The target is a histidine phosphotransferase from Sphingobacteriaceae.

Target sequence (residues named without a prefix): MREKDVTIDLSYLQDLASDNKDFMVEMIDVFLLQTPNYLAVLEEGVVSKNFKTIADASHKIKPTLTFMGVASAKETITEMESWARKEENYEGILNDFNSLKEVFKTIYVKLEEKKSEFLAND

Starting antibody Fv (heavy chain H:, light chain L:, each numbered sequentially): VH: QVQLVQSGAEVKKPGASVKVSCKASGYTFTGYLMHWVRQAPGQGLEWIGYINPKSGRTYYNQKFKNRVTMTRDTSTSTAYMELSRLRSEDTAVYYCARAIFLKRRLVEILDIWGQGTTLTVSS VL: DIQMTQSPSSLSASVGDRVTITCKASQSLSFYGNQLLNWYQQKPGKAPKLLIYAASILQSGVPSRFSGSGSGTDFTLTISPVQAEDFATYYCQQSYDAPLTFGAGTKLELK

In silico complex, binder last:
């Protein structure tokens, strides 16, 4: 339920950027470009039950979720990383991953909407 | 000349509270995050959290979440950190530090530091 | 939390020496090819001073005798040649994930 009720809070990124809209757009573009690649690697790890791959990919995604202010997704990815480094609870990892895939679809849509707002010339 | 000037040393008893001030000058106070970091005697540095002076938004290290409050007064360009329910292990020098985020390297740095405020907590 | 382990805890050197200080992170600090690791210098009774950011880039006004290197989990700070004003404590600090964490410090002492 929490992963399906995704909120994006860009206040941290705004804090860092001093409200510079071009900076905000650049960071959103980095997220949209890179995160699908890391998520694909994470999926590979989950499918093959490779705990090291799961842990390393989860670790690489985490700072992006911090910048984009997706607290629920950051909690999920952190939990997955922890279990993977301990090499335990594959069923929990799998459930978290399946939930995360759906959450990212919503994240991408919301980030595209926010980027459009920053690019408006009003 | 950019500088951060902190309030003077404090001596407190366990269970009390302390409020440390950090006055910024030489730059736009609301344009940068203000972090707080402490250093116990003979020990390393420990991050407490930050405040955004423009919005008042805060982010605290979970270790301190229930005992720390950061505020600011934009009219005087001053940040504040209050620590409550003091214990002897809170004895430390408390620093404020201005943060800059370097977009090209995706790294946050603490580039300007206050002189530090010594807090002694003893019965 | 990301643990930062520095070694040695202290070392003695003479003016003119080359010294190397190491810092190991419990998790990789690499984010999009950038190393989110900074170095600070602290003299007794003074606030820390930023020396190096992003593992290898000198802060403005820092002498070129200071250099940083490393990636992932393993980082080094090198001072060559050591000058009299370099006797201080050095801290590494990660900016990868909150809480921000520092190494325990390396004290550089005059031999």

All structures and outcomes here are a structural model's predictions, plausible but never confirmed by measurement.

## Mutant 1

The starting design is the first baseline. Its H:Phe101 rests against Leu16, Phe23 and Phe67, while L:Phe31 covers Pro63, Thr64 and Phe67. What does H:Phe101Trp/L:Phe31Trp do?

Prediction: The mutant ranks far lower and is set aside. The model cannot place it reliably on the target, so its contacts are unknown. Both phenylalanines meet Phe67, and there may be too little room there for larger rings, although either edit could be responsible.

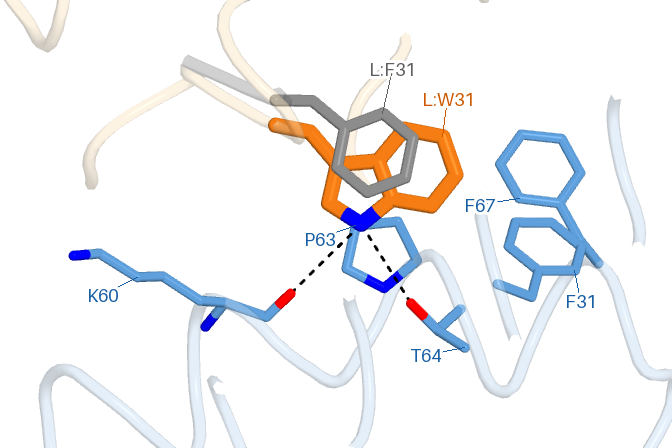
L:Phe31Trp is shown with the old side chain in gray, the new one in orange, and target residues, including Pro63, Thr64 and Phe67, in blue. Each close-up shows one of several predicted models, with close polar atoms joined by dashes; only those that persist from model to model count as bonds in the text.

## Mutant 2

H:Leu102 has no lasting contact with the target. L:Tyr32 lies against Val30, Gln34 and Tyr38 and hydrogen-bonds to Thr64. How does H:Leu102Arg/L:Tyr32Phe compare?

Prediction: It ranks about level, and the baseline stays. H:Arg102 also finds no steady partner. L:Phe32 keeps the ring's packing but lacks the hydroxyl for the Thr64 bond, and L:Tyr96 loses a hydrogen bond to His59. Neither bond seems essential.

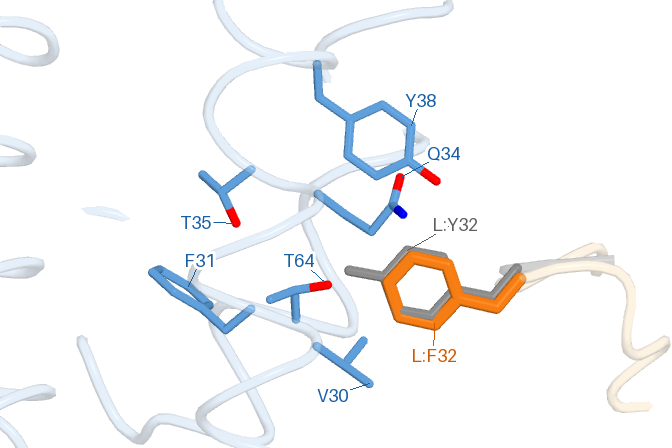
L:Tyr32Phe appears among target residues including Val30, Gln34, Tyr38 and Thr64.

## Mutant 3

H:Gly31, in CDR-H1, makes a backbone hydrogen bond to Ser18. What follows when H:Gly31Ala adds a methyl group?

Prediction: The ranking is essentially unchanged, and glycine is kept. H:Ala31 only grazes Asp15 and Ser18 and no longer makes the hydrogen bond, which suggests that the bond contributes little.

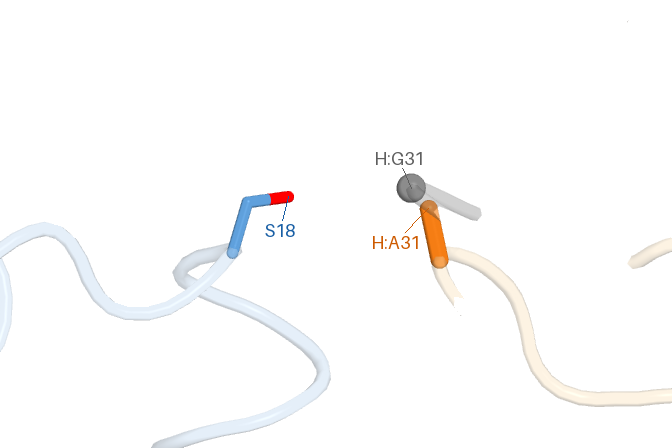
H:Gly31Ala is drawn beside the target's Ser18.

## Mutant 4

In CDR-L1, the ring of L:Phe31 sits on Pro63, Thr64 and Phe67. Where does L:Phe31Arg rank?

Prediction: It ranks lower, so phenylalanine stays. L:Arg31 retains only the Phe67 contact. H:Phe101 comes away from Phe67, and L:Tyr32 loses its Tyr38 packing and Thr64 bond. New contacts from H:Tyr50 to Asp15 and from H:Leu106 to Phe23 do not make up the difference. A flexible, charged side chain probably fits this largely nonpolar patch less well than a flat ring, which may also steady its neighbors.

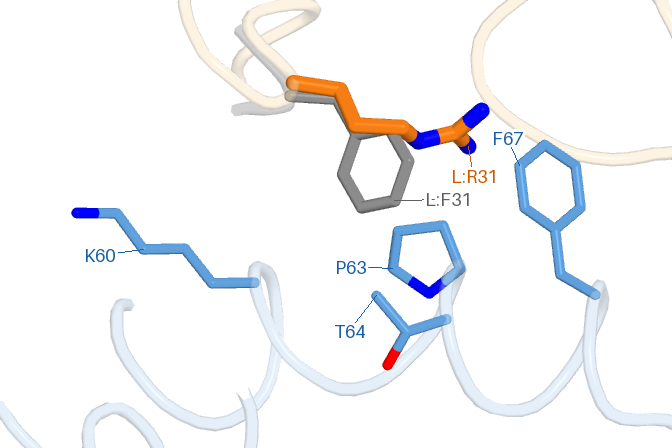
L:Phe31Arg is shown with the target's Lys60, Pro63, Thr64 and Phe67.

## Mutant 5

H:Arg105 belongs to CDR-H3 but does not consistently touch the target. What is the effect of removing its charge with H:Arg105Gln?

Prediction: The two designs rank about equally, and the edit is not adopted. H:Gln105 is no more engaged than the arginine, so the charge here appears to matter little.

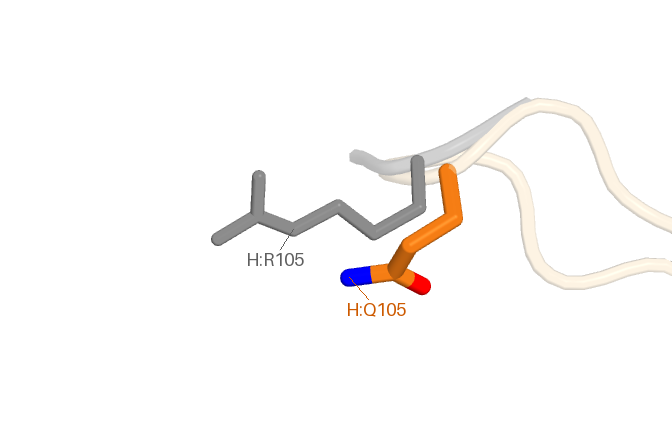
H:Arg105Gln is shown with no target residue near enough to draw.

## Mutant 6

H:Arg57, in CDR-H2, touches and hydrogen-bonds to Ser11 and forms a salt bridge with Asp15. L:Phe31 contacts Pro63, Thr64 and Phe67. How does H:Arg57Lys/L:Phe31Ser fare?

Prediction: It ranks far lower, with no dependable binding arrangement, and the baseline holds. Lysine preserves the charge but not arginine's hydrogen-bonding geometry, while serine removes a broad hydrophobic surface. Losing the ring is a plausible cause given mutant 4, but the two effects cannot be separated.

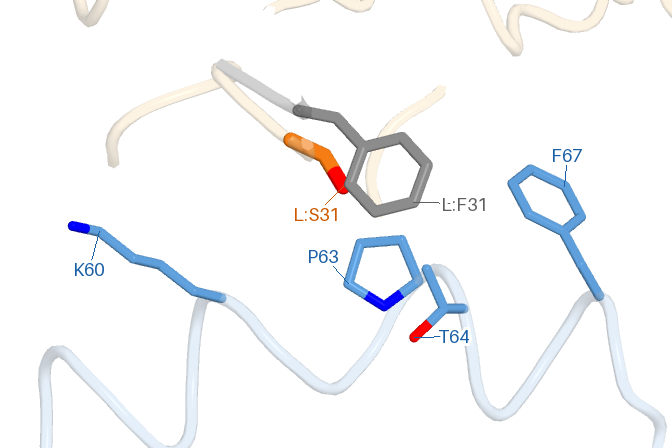
The target's Lys60, Pro63, Thr64 and Phe67 are drawn around L:Phe31Ser.

## Mutant 7

H:Leu33, in CDR-H1, leans on Asp15. What happens with the larger, aromatic side chain of H:Leu33Trp?

Prediction: This mutant ranks higher and becomes the baseline. H:Trp33 reaches Tyr12 as well as Asp15. Elsewhere, L:Gln27 loses its hydrogen bond to His59, and L:Tyr32 trades its Thr64 bond for packing. The broad indole probably helps by covering adjacent turns of the target helix.

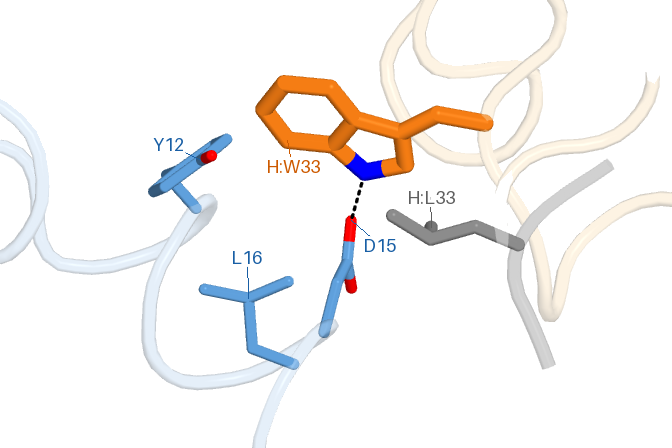
H:Leu33Trp is shown next to the target's Tyr12, Asp15 and Leu16.

## Mutant 8

H:Trp33 now spans Tyr12 and Asp15. How does the flexible side chain introduced by H:Trp33Met compare?

Prediction: Methionine ranks lower, and tryptophan is retained. H:Met33 touches the same target residues, H:Tyr50 gains packing against Tyr12, and L:Gln27 recovers its His59 bond, so the contacts alone do not explain the drop. The indole's rigidity and area may be what counts.

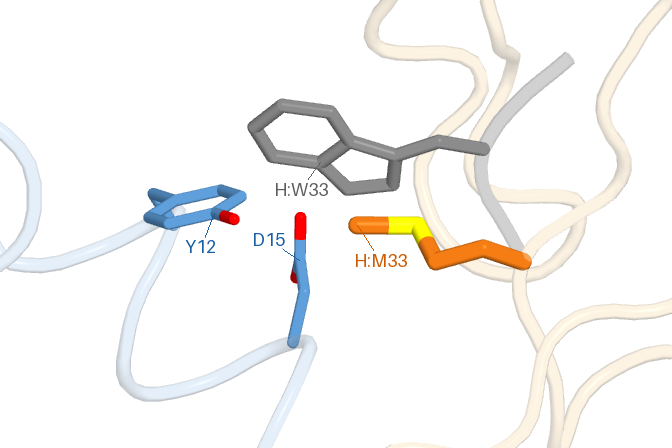
H:Trp33Met appears with the target's Tyr12 and Asp15.

## Mutant 9

L:Tyr32 nestles against Val30, Gln34, Tyr38 and Thr64. In CDR-L3, L:Asp97 forms salt bridges with Lys62 and Lys74. What comes of L:Tyr32Arg/L:Asp97Asn?

Prediction: The pair ranks far lower and is dropped. No trustworthy complex emerges from the model. Asparagine cannot form the salt bridges, and arginine brings charge to a partly hydrophobic site, so either or both could account for the result.

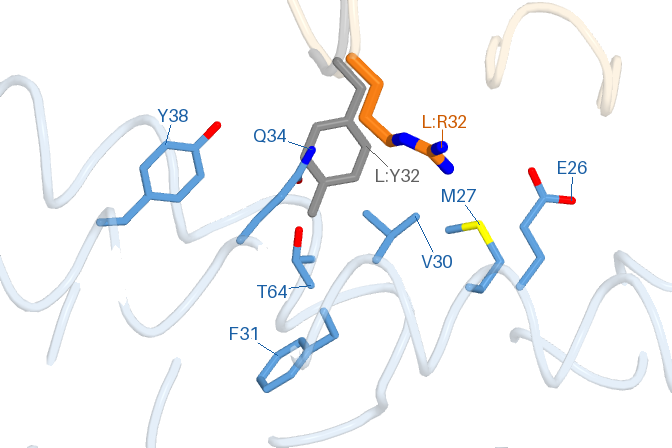
L:Tyr32Arg is drawn with target residues including Glu26, Val30, Gln34, Tyr38 and Thr64.

## Mutant 10

H:Trp33 covers Tyr12 and Asp15, and L:Tyr32 meets Val30, Gln34, Tyr38 and Thr64. Where does H:Trp33Ile/L:Tyr32Gly land?

Prediction: It ranks far lower, leaving the baseline in place. H:Ile33 contacts only Asp15, and L:Gly32 just brushes Tyr38. H:Phe101 picks up Met27 and H:Lys103 gains a salt bridge with Glu26, but the lost packing likely outweighs these gains. Glycine may also loosen CDR-L1, though each edit's share is unknown.

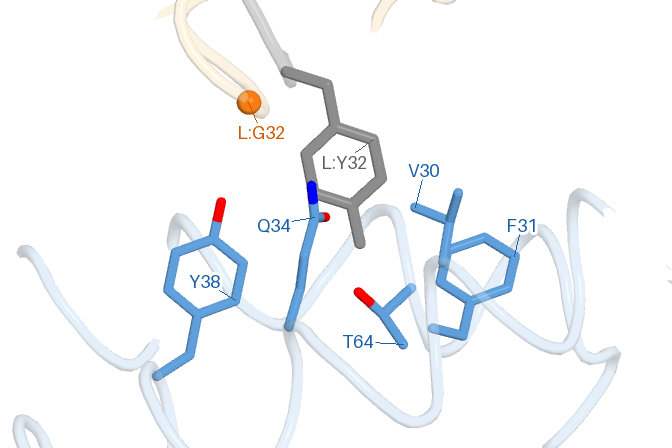
L:Tyr32Gly is shown near target residues including Val30, Gln34, Tyr38 and Thr64.

## Mutant 11

In the baseline's CDR-H3, H:Lys103 hydrogen-bonds to the Ala17 backbone and lies along Ala17 and Phe23. H:Trp33 rests on Tyr12 and Asp15. What does H:Trp33Leu/H:Lys103Pro do?

Prediction: This combination ranks far lower and is not kept. The model finds no convincing way to dock it. Since leucine merely restores the starting residue, which supports a defined interface, proline is the likely cause of the docking failure. It restricts the loop's backbone and offers no side-chain hydrogen bond.

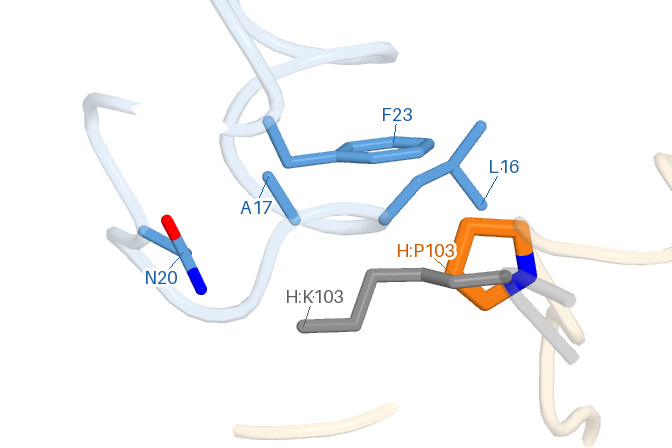
H:Lys103Pro, overlaid on the baseline's pose, is shown with the target's Leu16, Ala17, Asn20 and Phe23.

## Mutant 12

Within CDR-L1, L:Gln27 touches His59 and Arg85, while L:Tyr32 contacts Val30, Gln34, Tyr38 and Thr64. How does L:Gln27Trp/L:Tyr32Met rank?

Prediction: It ranks far lower, and neither edit is carried forward. L:Trp27 adds Glu81 to the glutamine's contacts, whereas L:Met32 keeps only Val30. Tryptophan's bulk may suit that polar patch poorly, or methionine may be too flexible for its site. The contacts do not settle the cause.

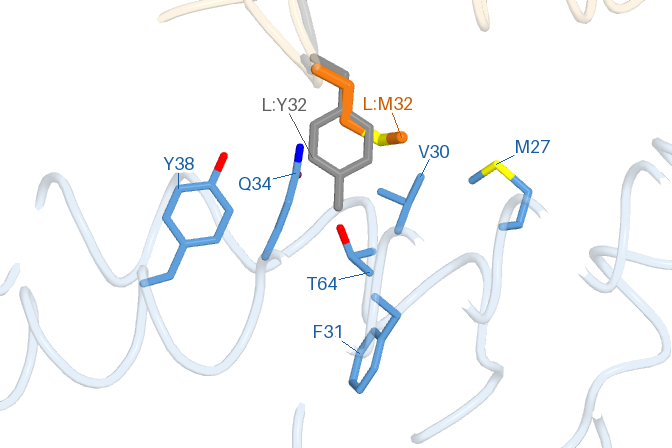
L:Tyr32Met appears among target residues including Met27, Val30, Gln34 and Tyr38.

## Mutant 13

H:Lys103 bonds to the Ala17 backbone and touches Ala17 and Phe23. L:Tyr32 sits against Val30, Gln34, Tyr38 and Thr64. What results from H:Lys103Gln/L:Tyr32Leu?

Prediction: The mutant ranks higher, and both edits enter the baseline. H:Gln103 hydrogen-bonds to Asn20 and the backbones of Leu16 and Ala17 while staying against Phe23. L:Leu32 touches only Val30. An amide both donates and accepts hydrogen bonds, which may suit the end of this target helix, but neither edit is tested alone. Since leucine gives up the same contacts as methionine, that loss by itself is unlikely to explain mutant 12.

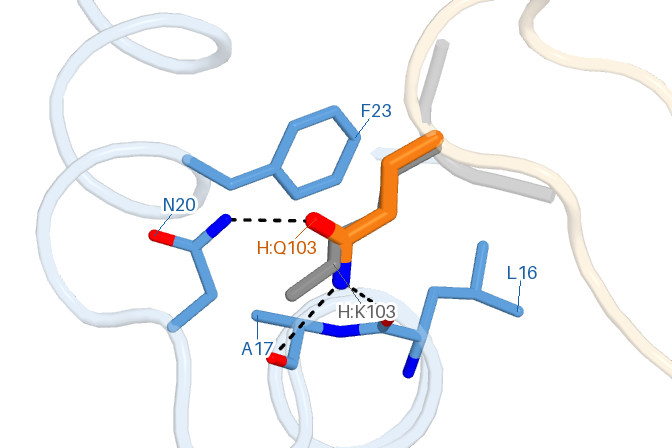
H:Lys103Gln is drawn with the target's Leu16, Ala17, Asn20 and Phe23.

## Mutant 14

H:Phe101 fits against Leu16, Phe23 and Phe67. L:Tyr96, in CDR-L3, lies on His59 and Pro63 and hydrogen-bonds to the His59 backbone. How does H:Phe101Leu/L:Tyr96Arg fare?

Prediction: It ranks far lower, so the baseline stands. H:Leu101 keeps Leu16 and Phe23 but no longer reaches Phe67. L:Arg96 preserves the tyrosine's contacts and adds a hydrogen bond to His59, yet L:Asp97 loses its salt bridge with Lys74. Reduced hydrophobic packing, added positive charge near the target's lysines, or both may be to blame.

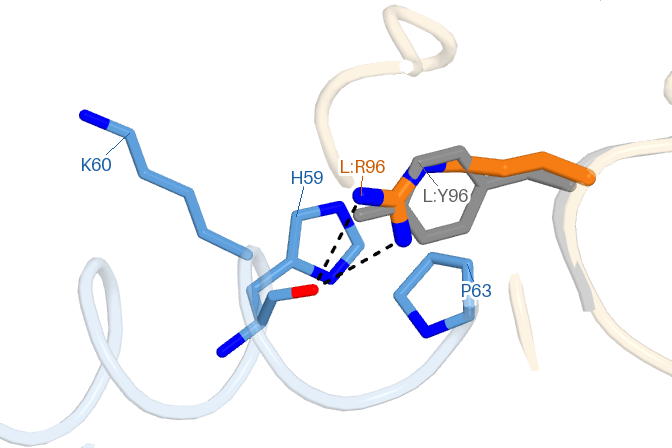
L:Tyr96Arg is shown beside the target's His59, Lys60 and Pro63.

## The final design

Mutant 13 is the best overall. It carries H:Leu33Trp/H:Lys103Gln/L:Tyr32Leu, ranks far higher than the starting design, and has a confidently predicted interface.

Final sequence: VH: QVQLVQSGAEVKKPGASVKVSCKASGYTFTGYWMHWVRQAPGQGLEWIGYINPKSGRTYYNQKFKNRVTMTRDTSTSTAYMELSRLRSEDTAVYYCARAIFLQRRLVEILDIWGQGTTLTVSS VL: DIQMTQSPSSLSASVGDRVTITCKASQSLSFLGNQLLNWYQQKPGKAPKLLIYAASILQSGVPSRFSGSGSGTDFTLTISPVQAEDFATYYCQQSYDAPLTFGAGTKLELK

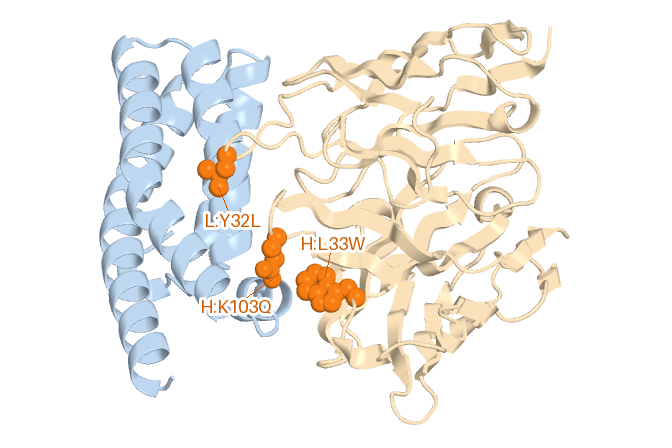
The final complex shows the target in pale blue and the binder in pale orange, with side chains that differ from the start as orange spheres.

## What this target wants

The predictions favor phenylalanines around Phe67: H:Phe101 toward Leu16 and Phe23, and L:Phe31 toward Pro63 and Thr64. Every mutant replacing either ranks lower, though only L:Phe31 is tested alone. Over Tyr12 and Asp15, they prefer the broad ring of H:Trp33 to leucine or methionine. H:Leu106 adds hydrophobic contact with Phe23 and Met27.

The favored design surrounds this packing with matched polar groups. H:Asn52 and H:Arg57 engage Asp15, H:Gln103 bonds to Asn20 and the nearby backbone, and acidic L:Asp97 pairs with Lys62 and Lys74. L:Gln27, L:Ser28 and L:Tyr96 gather around His59. Beside Val30, L:Leu32 suffices without a ring, at least alongside H:Gln103.

The predictions argue against arginine in place of L:Phe31 and proline at H:103. Less certainly, because the edits come in pairs, they disfavor enlarging or shrinking the central phenylalanines, neutralizing L:Asp97, and placing lysine at H:57, tryptophan at L:27, arginine at L:96, or arginine, glycine or methionine at L:32.